A binder for the M48 family peptidase from a Candidatus Saccharibacteria bacterium faced a mixed chemical problem. The site combined an exposed strand edge, a patch of nonpolar side chains and loops rich in arginine, lysine and histidine, so backbone pairing, packing and charge all had to be accommodated by an 88-residue minibinder. All structures and changes in binding described here came from computation, not measurement.

Target sequence: MKIIQVPDVGEVQLVKHAKSRSIRMTITHTGGVRITLPKWTPYQAGTAFAHAKKDWILAHRQTEDKLQHGFAVGKFHHLYFQVNNELTSVSTRQKGSELWVSYPPQLSVDDPSVQTAARRISIKALRKQAENLLPKRLSDLADRHGFTYKSIEVRQLKARWGSCNNKQEITLNLFLMQLPWELIDYVLIHELTHTQALHHGEDFWRIFETALPGAKKMRKQLHTYKPSFAS

Starting binder: MKLDEDYEIMAEIEEFEDGTDVDLFLYAENPKKSLGPNYPNLQVVFFEDEDGEVELADIMDYGSDIELTEEDIEELKEVAREILEEER

Backbone model:
Amino acid sequence: MKIIQVPDVGEVQLVKHAKSRSIRMTITHTGGVRITLPKWTPYQAGTAFAHAKKDWILAHRQTEDKLQHGFAVGKFHHLYFQVNNELTSVSTRQKGSELWVSYPPQLSVDDPSVQTAARRISIKALRKQAENLLPKRLSDLADRHGFTYKSIEVRQLKARWGSCNNKQEITLNLFLMQLPWELIDYVLIHELTHTQALHHGEDFWRIFETALPGAKKMRKQLHTYKPSFAS
Amino acid sequence: MKLDEDYEIMAEIEEFEDGTDVDLFLYAENPKKSLGPNYPNLQVVFFEDEDGEVELADIMDYGSDIELTEEDIEELKEVAREILEEER
């Protein structure tokens, strides 16, 4: 194991793994950066890789969305910010479709504490929207196209829109609420297709396109979005 | 398919109370297949449950039109297992 310093990134851990056949990079669960090297690959190759991938590291480590006044939160809410001279700390309040973040005058909208509060209340709103809307929509699509599944849950996921395991238990990302409905349906039918075909082979795409004509085209649209507020 | 020759693999780990996701982002080495430095061709997610069993959780194909074989999935699953071992 070797630890190096990379400008703007900080510490990067270099490790050798006997089974590894290529250099790879991992953002660990704590946000650290690890580069795994084949046993025969010198550490200097790992150092060069870290420098070459600096922009990738920074983009994937700093995934904090910056939320602004009037930002649409899912299908039904909008986020608002206001200064309140009587406050000593950040306060949030939901009033119907309005999500309010109030903060003391010494802070700004861009202050980390204000942004954290904004993300928290917005995620809470997205979760409620997703839990109210997605299970019924999934059920209606499943009935329409002849799919069955065991269960559905809603989670906040960083790296995927949804999943379907081999027990036909479906997980959906609350950030689906930030997508246009047509792309939400793409993801829902994608997961339903996995109840009949786990891999993206010929059978998967045949089933998927039957249920959603034009699915391959909509895939291109979906890749312009991330499961985050930054879409 | 020779995944480690055809793709550069980047990974992210996310922990939950009931297990751990390993997200594998596959970037095509072939410039004609690449979607750009910030756009993976494939995102393949594995989930490790509380018993240490690792299963495929999702595949997101961003425009590669690549059909992963069962052998490809098992190769990626082994990469996911290696990443999880490195966390320990």
């Amino acid at each position: 194991m070797k630890i190096i310093q990379v400008p703007d990134v900080g510490e990067v851990q270099l490790v050798k793994h006997a089974k590894s056949r290529s250099i790879r990079m991992t953002i660990t669960h704590t946000g650290g950066v690890r580069i795994t090297l084949p046993k025969w690959t010198p550490y200097q190759a790992g150092t060069a890789f870290a420098h070459a991938k600096k922009d990738w590291i920074l983009a994937h480590r700093q995934t904090e969305d910056k939320l602004q006044h009037g930002f649409a939160v899912g299908k039904f809410h909008h986020l608002y910010f206001q200064v309140n001279n009587e406050l000593t700390s950040v306060s949030t309040r939901q009033k119907g479709s309005e999500l309010w973040v109030s903060y003391p005058p010494q802070l700004s909208v861009d202050d980390p504490s204000v942004q954290t509060a904004a993300r928290r209340i917005s995620i809470k709103a997205l979760r409620k929207q997703a839990e109210n809307l997605l299970p019924k929509r999934l059920s209606d699509l499943a009935d329409r196209h002849g799919f069955t599944y065991k269960s559905i849950e809603v989670r906040q996921l960083k790296a995927r829109w949804g999943s379907c395991n081999n027990k036909q238990e479906i997980t959906l990302n609350l950030f689906l609420m930030q997508l246009p409905w047509e792309l939400i349906d793409y993801v829902l039918i994608h997961e339903l297709t996995h109840t009949q075909a786990l891999h993206h082979g010929e059978d998967f795409w045949r089933i998927f396109e039957t249920a959603l004509p034009g699915a391959k085209k909509m895939r291109k649209q979906l890749h312009t979005y991330k499961p985050s507020f930054a879409s | 398919m020779k995944l480690d020759e055809d793709y550069e693999i980047m990974a992210e780990i996310e922990e939950f109370e009931d297990g751990t996701d390993v997200d594998l982002f596959l970037y095509a080495e072939n410039p004609k297949k690449s979607l750009g430095p910030n756009y993976p061709n494939l995102q393949v997610v594995f989930f490790e449950d509380e018993d240490g069993e690792v299963e495929l959780a999702d595949i997101m194909d961003y425009g590669s039109d690549i059909e992963l074989t069962e052998e490809d999935i098992e190769e990626l699953k082994e990469v996911a297992r290696e990443i999880l071992e490195e966390e320990r």

Each mutant was made from the template, the best design up to that point. Mutated positions belong to the binder, and the residues they contact belong to the target.

## Mutant 1: M10L and L56A

Met10, on the binder's first strand, packed against the target's Met25, Phe49, Lys53 and Trp56, while Leu56 grazed Leu198 and His199. Predicted affinity decreased sharply. No reliable pose emerged, so the loss could not be traced to particular contacts.

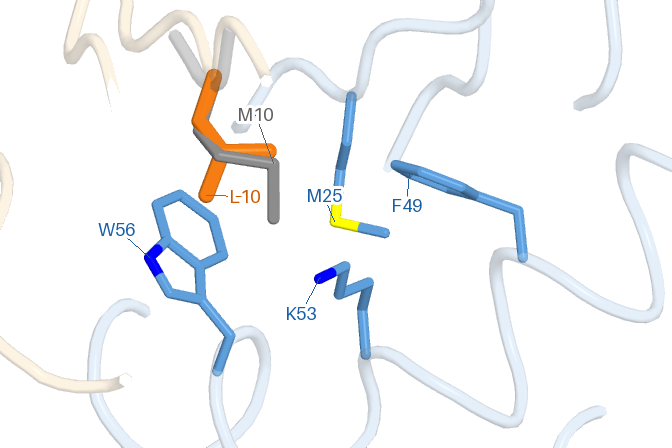
M10L, laid onto the template's pose, with the old side chain gray, the new one orange and the target's Met25, Phe49, Lys53 and Trp56 blue. These views use one predicted model apiece and draw its polar contacts as dashes; the text counts only contacts that most of the models share.

## Mutant 2: E12L and Y39H

Glu12 lay against the target's Ile27, and Tyr39, in a loop, had no stable partner. The modelled interface improved, and this mutant became the template. Leu12 lightly touched Ile27, His60, Lys158 and Ala159, while His39 packed against His223 and hydrogen-bonded to it. Either that bond or the removal of a charge beside nonpolar Ile27 may have helped.

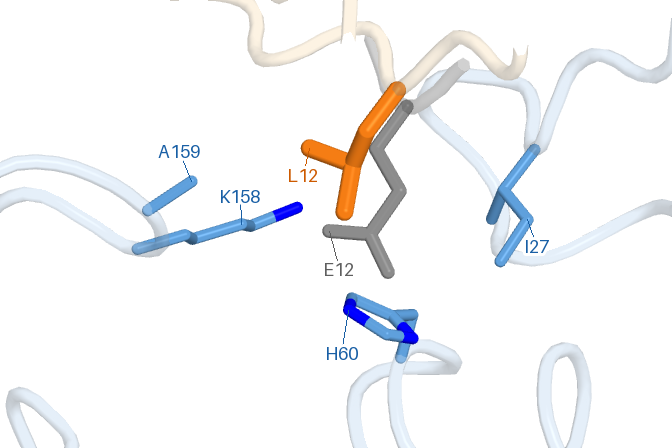
E12L with the target's Ile27, His60, Lys158 and Ala159.

## Mutant 3: D4S

Asp4 formed a salt bridge from a loop to the target's Arg21. Predicted affinity was essentially unchanged, and the template stayed. Ser4 merely brushed Ser22, suggesting that the bridge had contributed little.

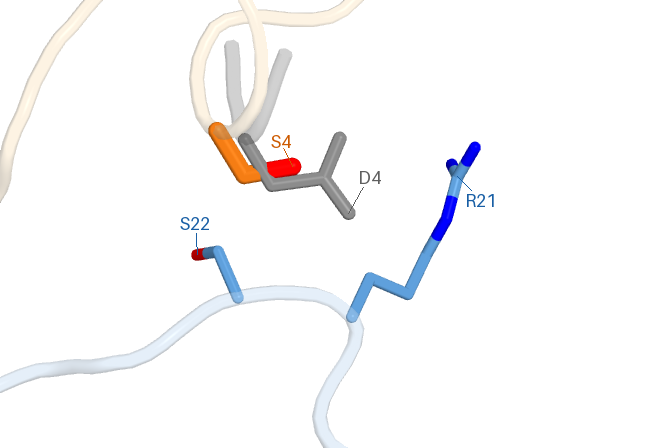
D4S with the target's Arg21 and Ser22.

## Mutant 4: M10L and E82D

Met10 occupied the patch around the target's Phe49 and Trp56, and Glu82, on the binder's helix, paired with Arg24. The mutant came out behind in the prediction. Leu10 kept methionine's partners, but Asp82 lost the salt bridge and the pose shifted. Leucine's branching or aspartate's shorter reach could have been responsible.

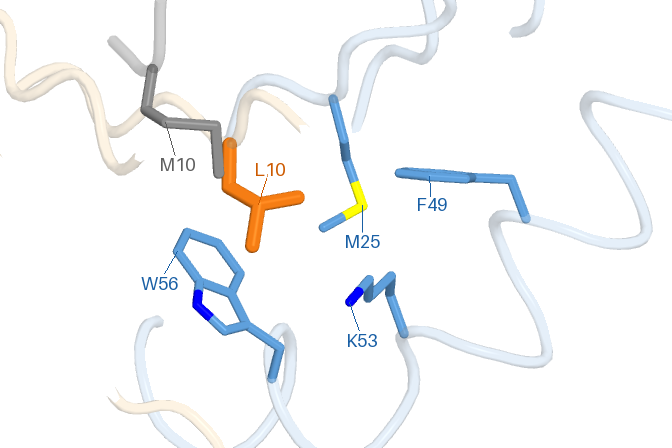
M10L with the target's Met25, Phe49, Lys53 and Trp56.

## Mutant 5: M10W and F47E

Met10 sat in the same patch, whereas Phe47, on the third strand, made no lasting target contact. This pair was expected to reduce affinity. Glu47 gained a hydrogen bond to Asn165, but Trp10 packed only on Met25 and Trp56. Its rigid ring perhaps fitted less well than a flexible chain.

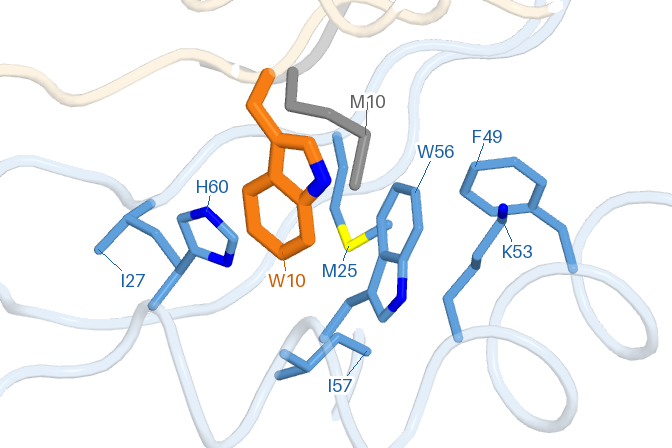
M10W with the target's Met25, Phe49, Lys53, Trp56 and their neighbors.

## Mutant 6: L56N and Y62G

In the template, Leu56 rested on the target's Leu198 and Tyr62 on His223. The prediction hardly moved, and neither mutation was kept. Both new residues lacked steady contacts, so the original packing was probably dispensable.

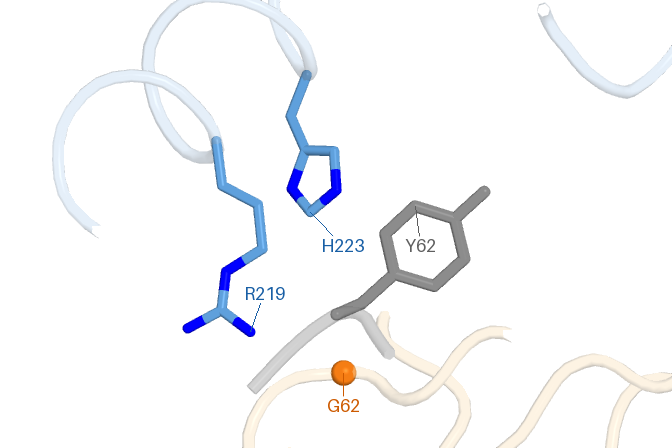
Y62G with the target's Arg219 and His223.

## Mutant 7: D4G and Y62R

Asp4 paired with the target's Arg21, and Tyr62 leaned on His223. The mutant was predicted to bind about as well as the template, which was retained. Gly4 only skimmed Ser22, and Arg62 skimmed Ala159 and His223. Both loop positions again appeared tolerant.

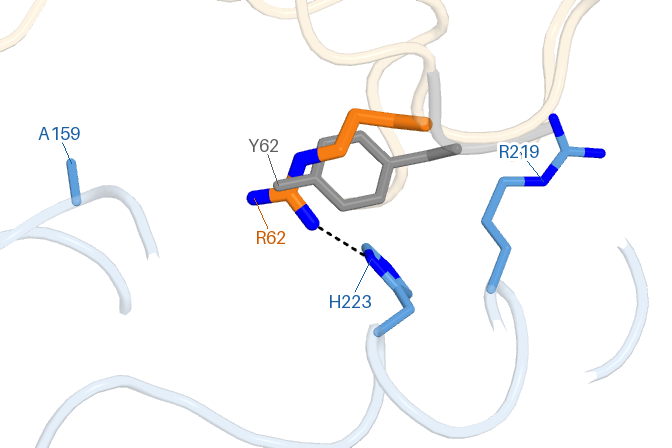
Y62R with the target's Ala159, Arg219 and His223.

## Mutant 8: M10L and I66F

Met10 packed into the target's nonpolar patch, and Ile66, in a loop, just reached His200. The modelled interface deteriorated. Leu10 retained its neighbors and Phe66 found none, but the pose moved and the binder's Asp18 lost its salt bridge to Arg155. The recurring losses cast suspicion on Leu10, although it was never tested alone.

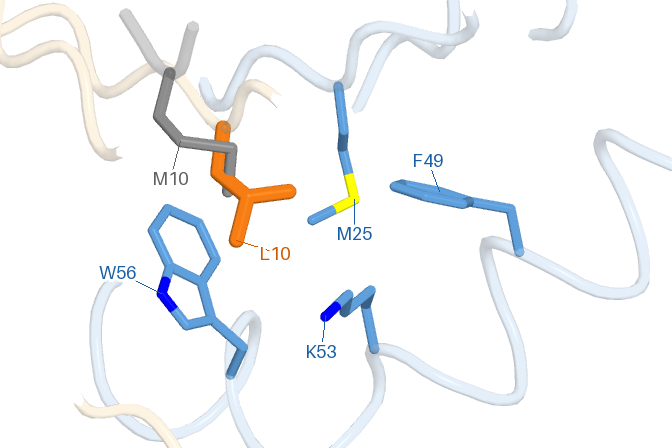
M10L with the target's Met25, Phe49, Lys53 and Trp56.

## Mutant 9: E15Y and E86Q

Glu15 lay on the target's His29. Glu86, on the helix, formed salt bridges with Arg24 and Arg34, hydrogen-bonded to Thr36 and packed on His17. The mutant was predicted to bind far worse. Tyr15 still met His29, but Gln86 was left with glancing contacts in a shifted pose. Losing the negative charge beside the arginines was the likelier cause, since glutamine has nearly glutamate's shape.

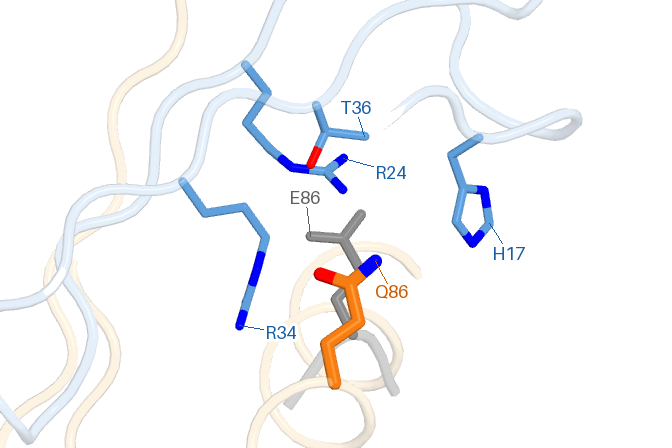
E86Q with the target's His17, Arg24, Arg34 and Thr36.

## Mutant 10: E67W

Glu67 packed from a loop against the target's Gly201. Predicted affinity held level, and the template remained. Trp67 touched His200 as well, but the added surface brought no evident benefit.

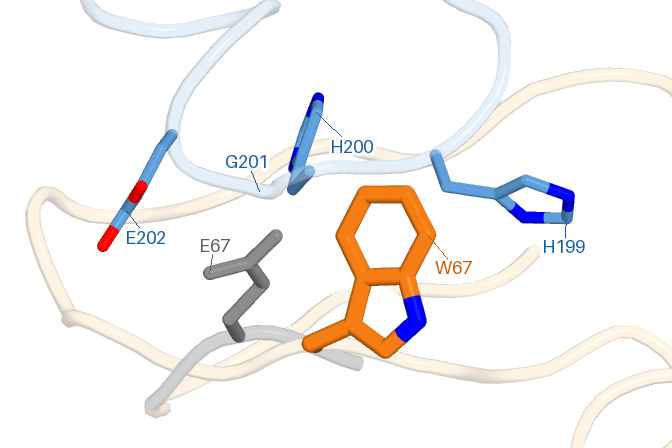
E67W with the target's His199, His200, Gly201 and Glu202.

## Mutant 11: E8F and F16R

On the first strand, Glu8 packed on the target's Phe49 and paired with Lys53, while Phe16 lay against Arg155 and Leu157. Predicted affinity decreased. Phe8 kept only Phe49, and Arg16 brought positive charge close to Arg155 and Arg160. Repulsion and the missing salt bridge may both have mattered.

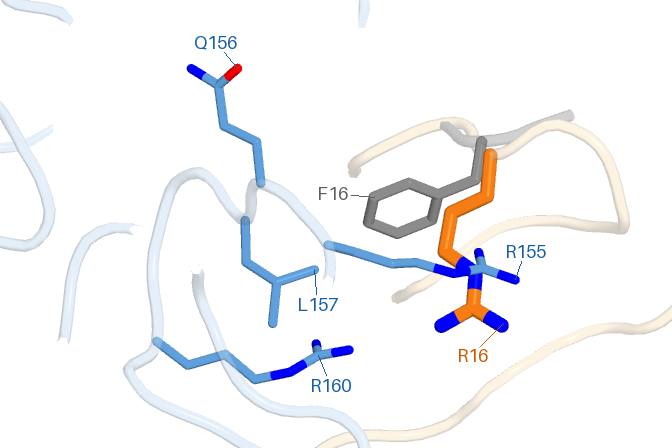
F16R with the target's Arg155, Gln156, Leu157 and Arg160.

## Mutant 12: E8Y

Glu8 offered packing to the target's Phe49 and a charge to Lys53. The mutant drew level in the prediction and was not adopted. Tyr8 packed on both residues and hydrogen-bonded to Lys53, its hydroxyl apparently standing in for the carboxylate.

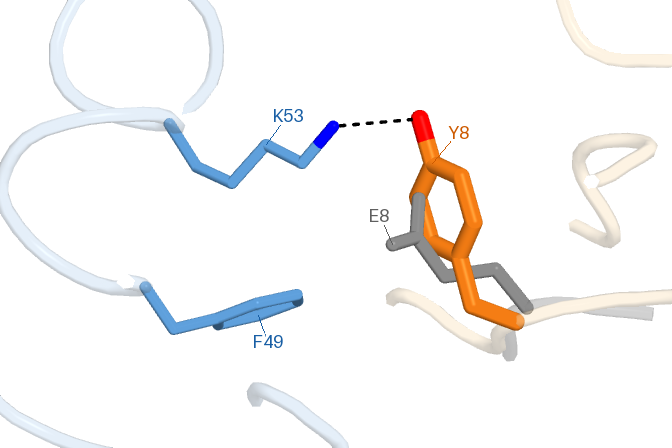
E8Y with the target's Phe49 and Lys53.

## Mutant 13: G63S and I83L

Gly63, in a loop, was marginally in touch with the target's Arg219, and Ile83, on the helix, packed on Arg24. The modelled interface was no better or worse, so the template stood. Ser63 had no steady partner, and Leu83 showed a backbone hydrogen bond to Arg34 instead of the packing, possibly an even exchange.

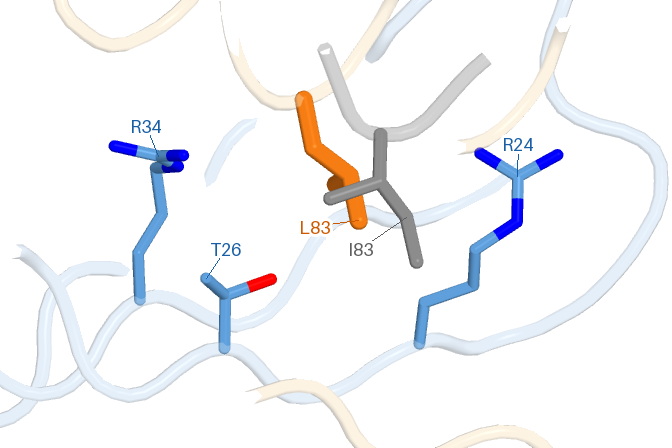
I83L with the target's Arg24, Thr26 and Arg34.

## Mutant 14: F16Y

The ring of Phe16 rested against the target's Arg155 and Leu157. This mutation was expected to enhance affinity, and it entered the template. Tyr16 kept the same partners. A hydroxyl may suit this partly polar surface, but the contacts did not clearly explain the gain.

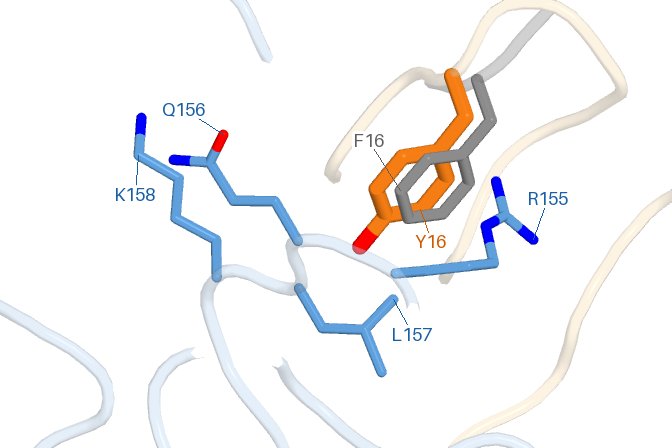
F16Y with the target's Arg155, Gln156, Leu157 and Lys158.

## Mutant 15: E8L

Glu8 still engaged the target's Phe49 and Lys53. The mutant was predicted to bind worse. Leu8 packed only on Phe49, and the pose shifted. Together with the phenylalanine and tyrosine results, this suggested that Lys53 needed a polar partner, though not necessarily a charged one.

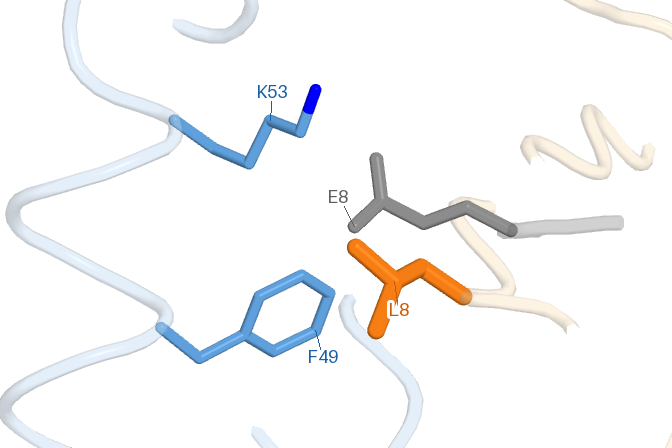
E8L with the target's Phe49 and Lys53.

## Mutant 16: E15K and E87D

Glu15 packed on the target's His29, while Glu87, at the helix end, touched Thr28 and paired with Arg34. The mutant came out ahead in the prediction and became the template. Lys15 stayed on His29, and Asp87 packed against that histidine and hydrogen-bonded to it. The binder's Glu86 exchanged its salt bridge to Arg34 for a backbone hydrogen bond. A better fit around His29 was plausible, but neither mutation could be credited alone.

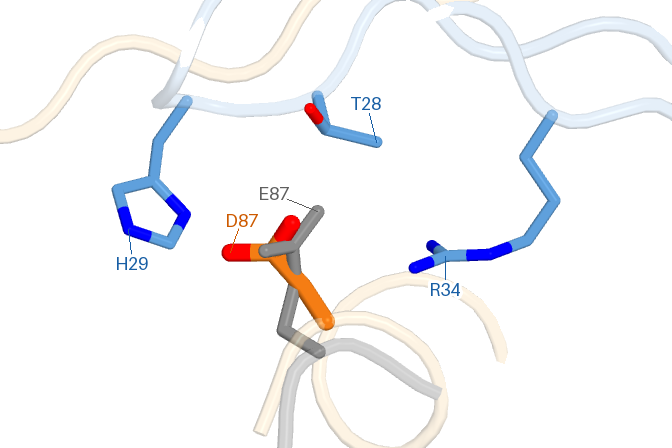
E87D with the target's Thr28, His29 and Arg34.

## Mutant 17: E14D and E17D

Glu14 lay against the target's Lys158, and Glu17, in the following loop, had no persistent partner. Predicted affinity stayed much the same, and the template was kept. Asp14 still reached Lys158 and Asp17 remained free, so side-chain length seemed unimportant here.

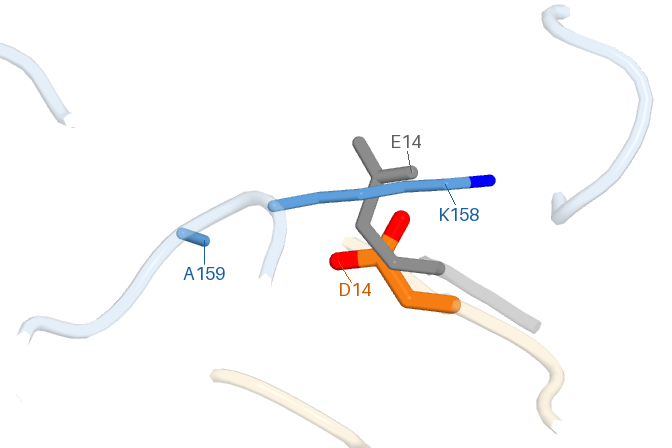
E14D with the target's Lys158 and Ala159.

## What the predictions favored

The best design was mutant 16, which carried E12L, E15K, F16Y, Y39H and E87D and was predicted to bind far better than the starting binder.

Final binder: MKLDEDYEIMALIEKYEDGTDVDLFLYAENPKKSLGPNHPNLQVVFFEDEDGEVELADIMDYGSDIELTEEDIEELKEVAREILEEDR

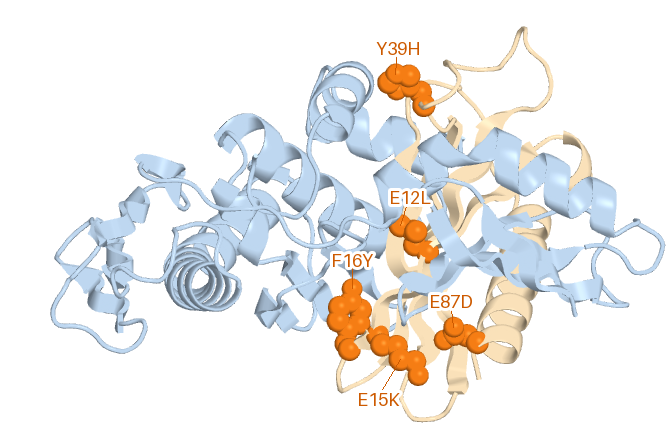
The final complex, with the target pale blue, the binder pale orange and the side chains that differ from the start as orange spheres.

The predictions favored an interface built on the binder's first strand, where Ala11 and Ile13 paired with the backbone of the target's Met25 and Ile27. Along that strand they favored flexible methionine at position 10, a polar partner for the target's Lys53 at position 8, and tyrosine at position 16, which in the final model also hydrogen-bonded to the backbone of the target's Lys158. On the helix, they favored glutamates at 82 and 86 facing the target's Arg24, although neither was tested alone.

Leu12 with His39, and Lys15 with Asp87, were supported only as pairs, and His39 showed no steady contact in the final model. Binder loop positions 4, 62 and 67 tolerated change. The changes to avoid, mostly inferred from double mutants, were leucine or tryptophan at 10, a purely nonpolar side chain at 8, positive charge at 16, and shortening Glu82 or neutralizing Glu86 beside the target's arginines.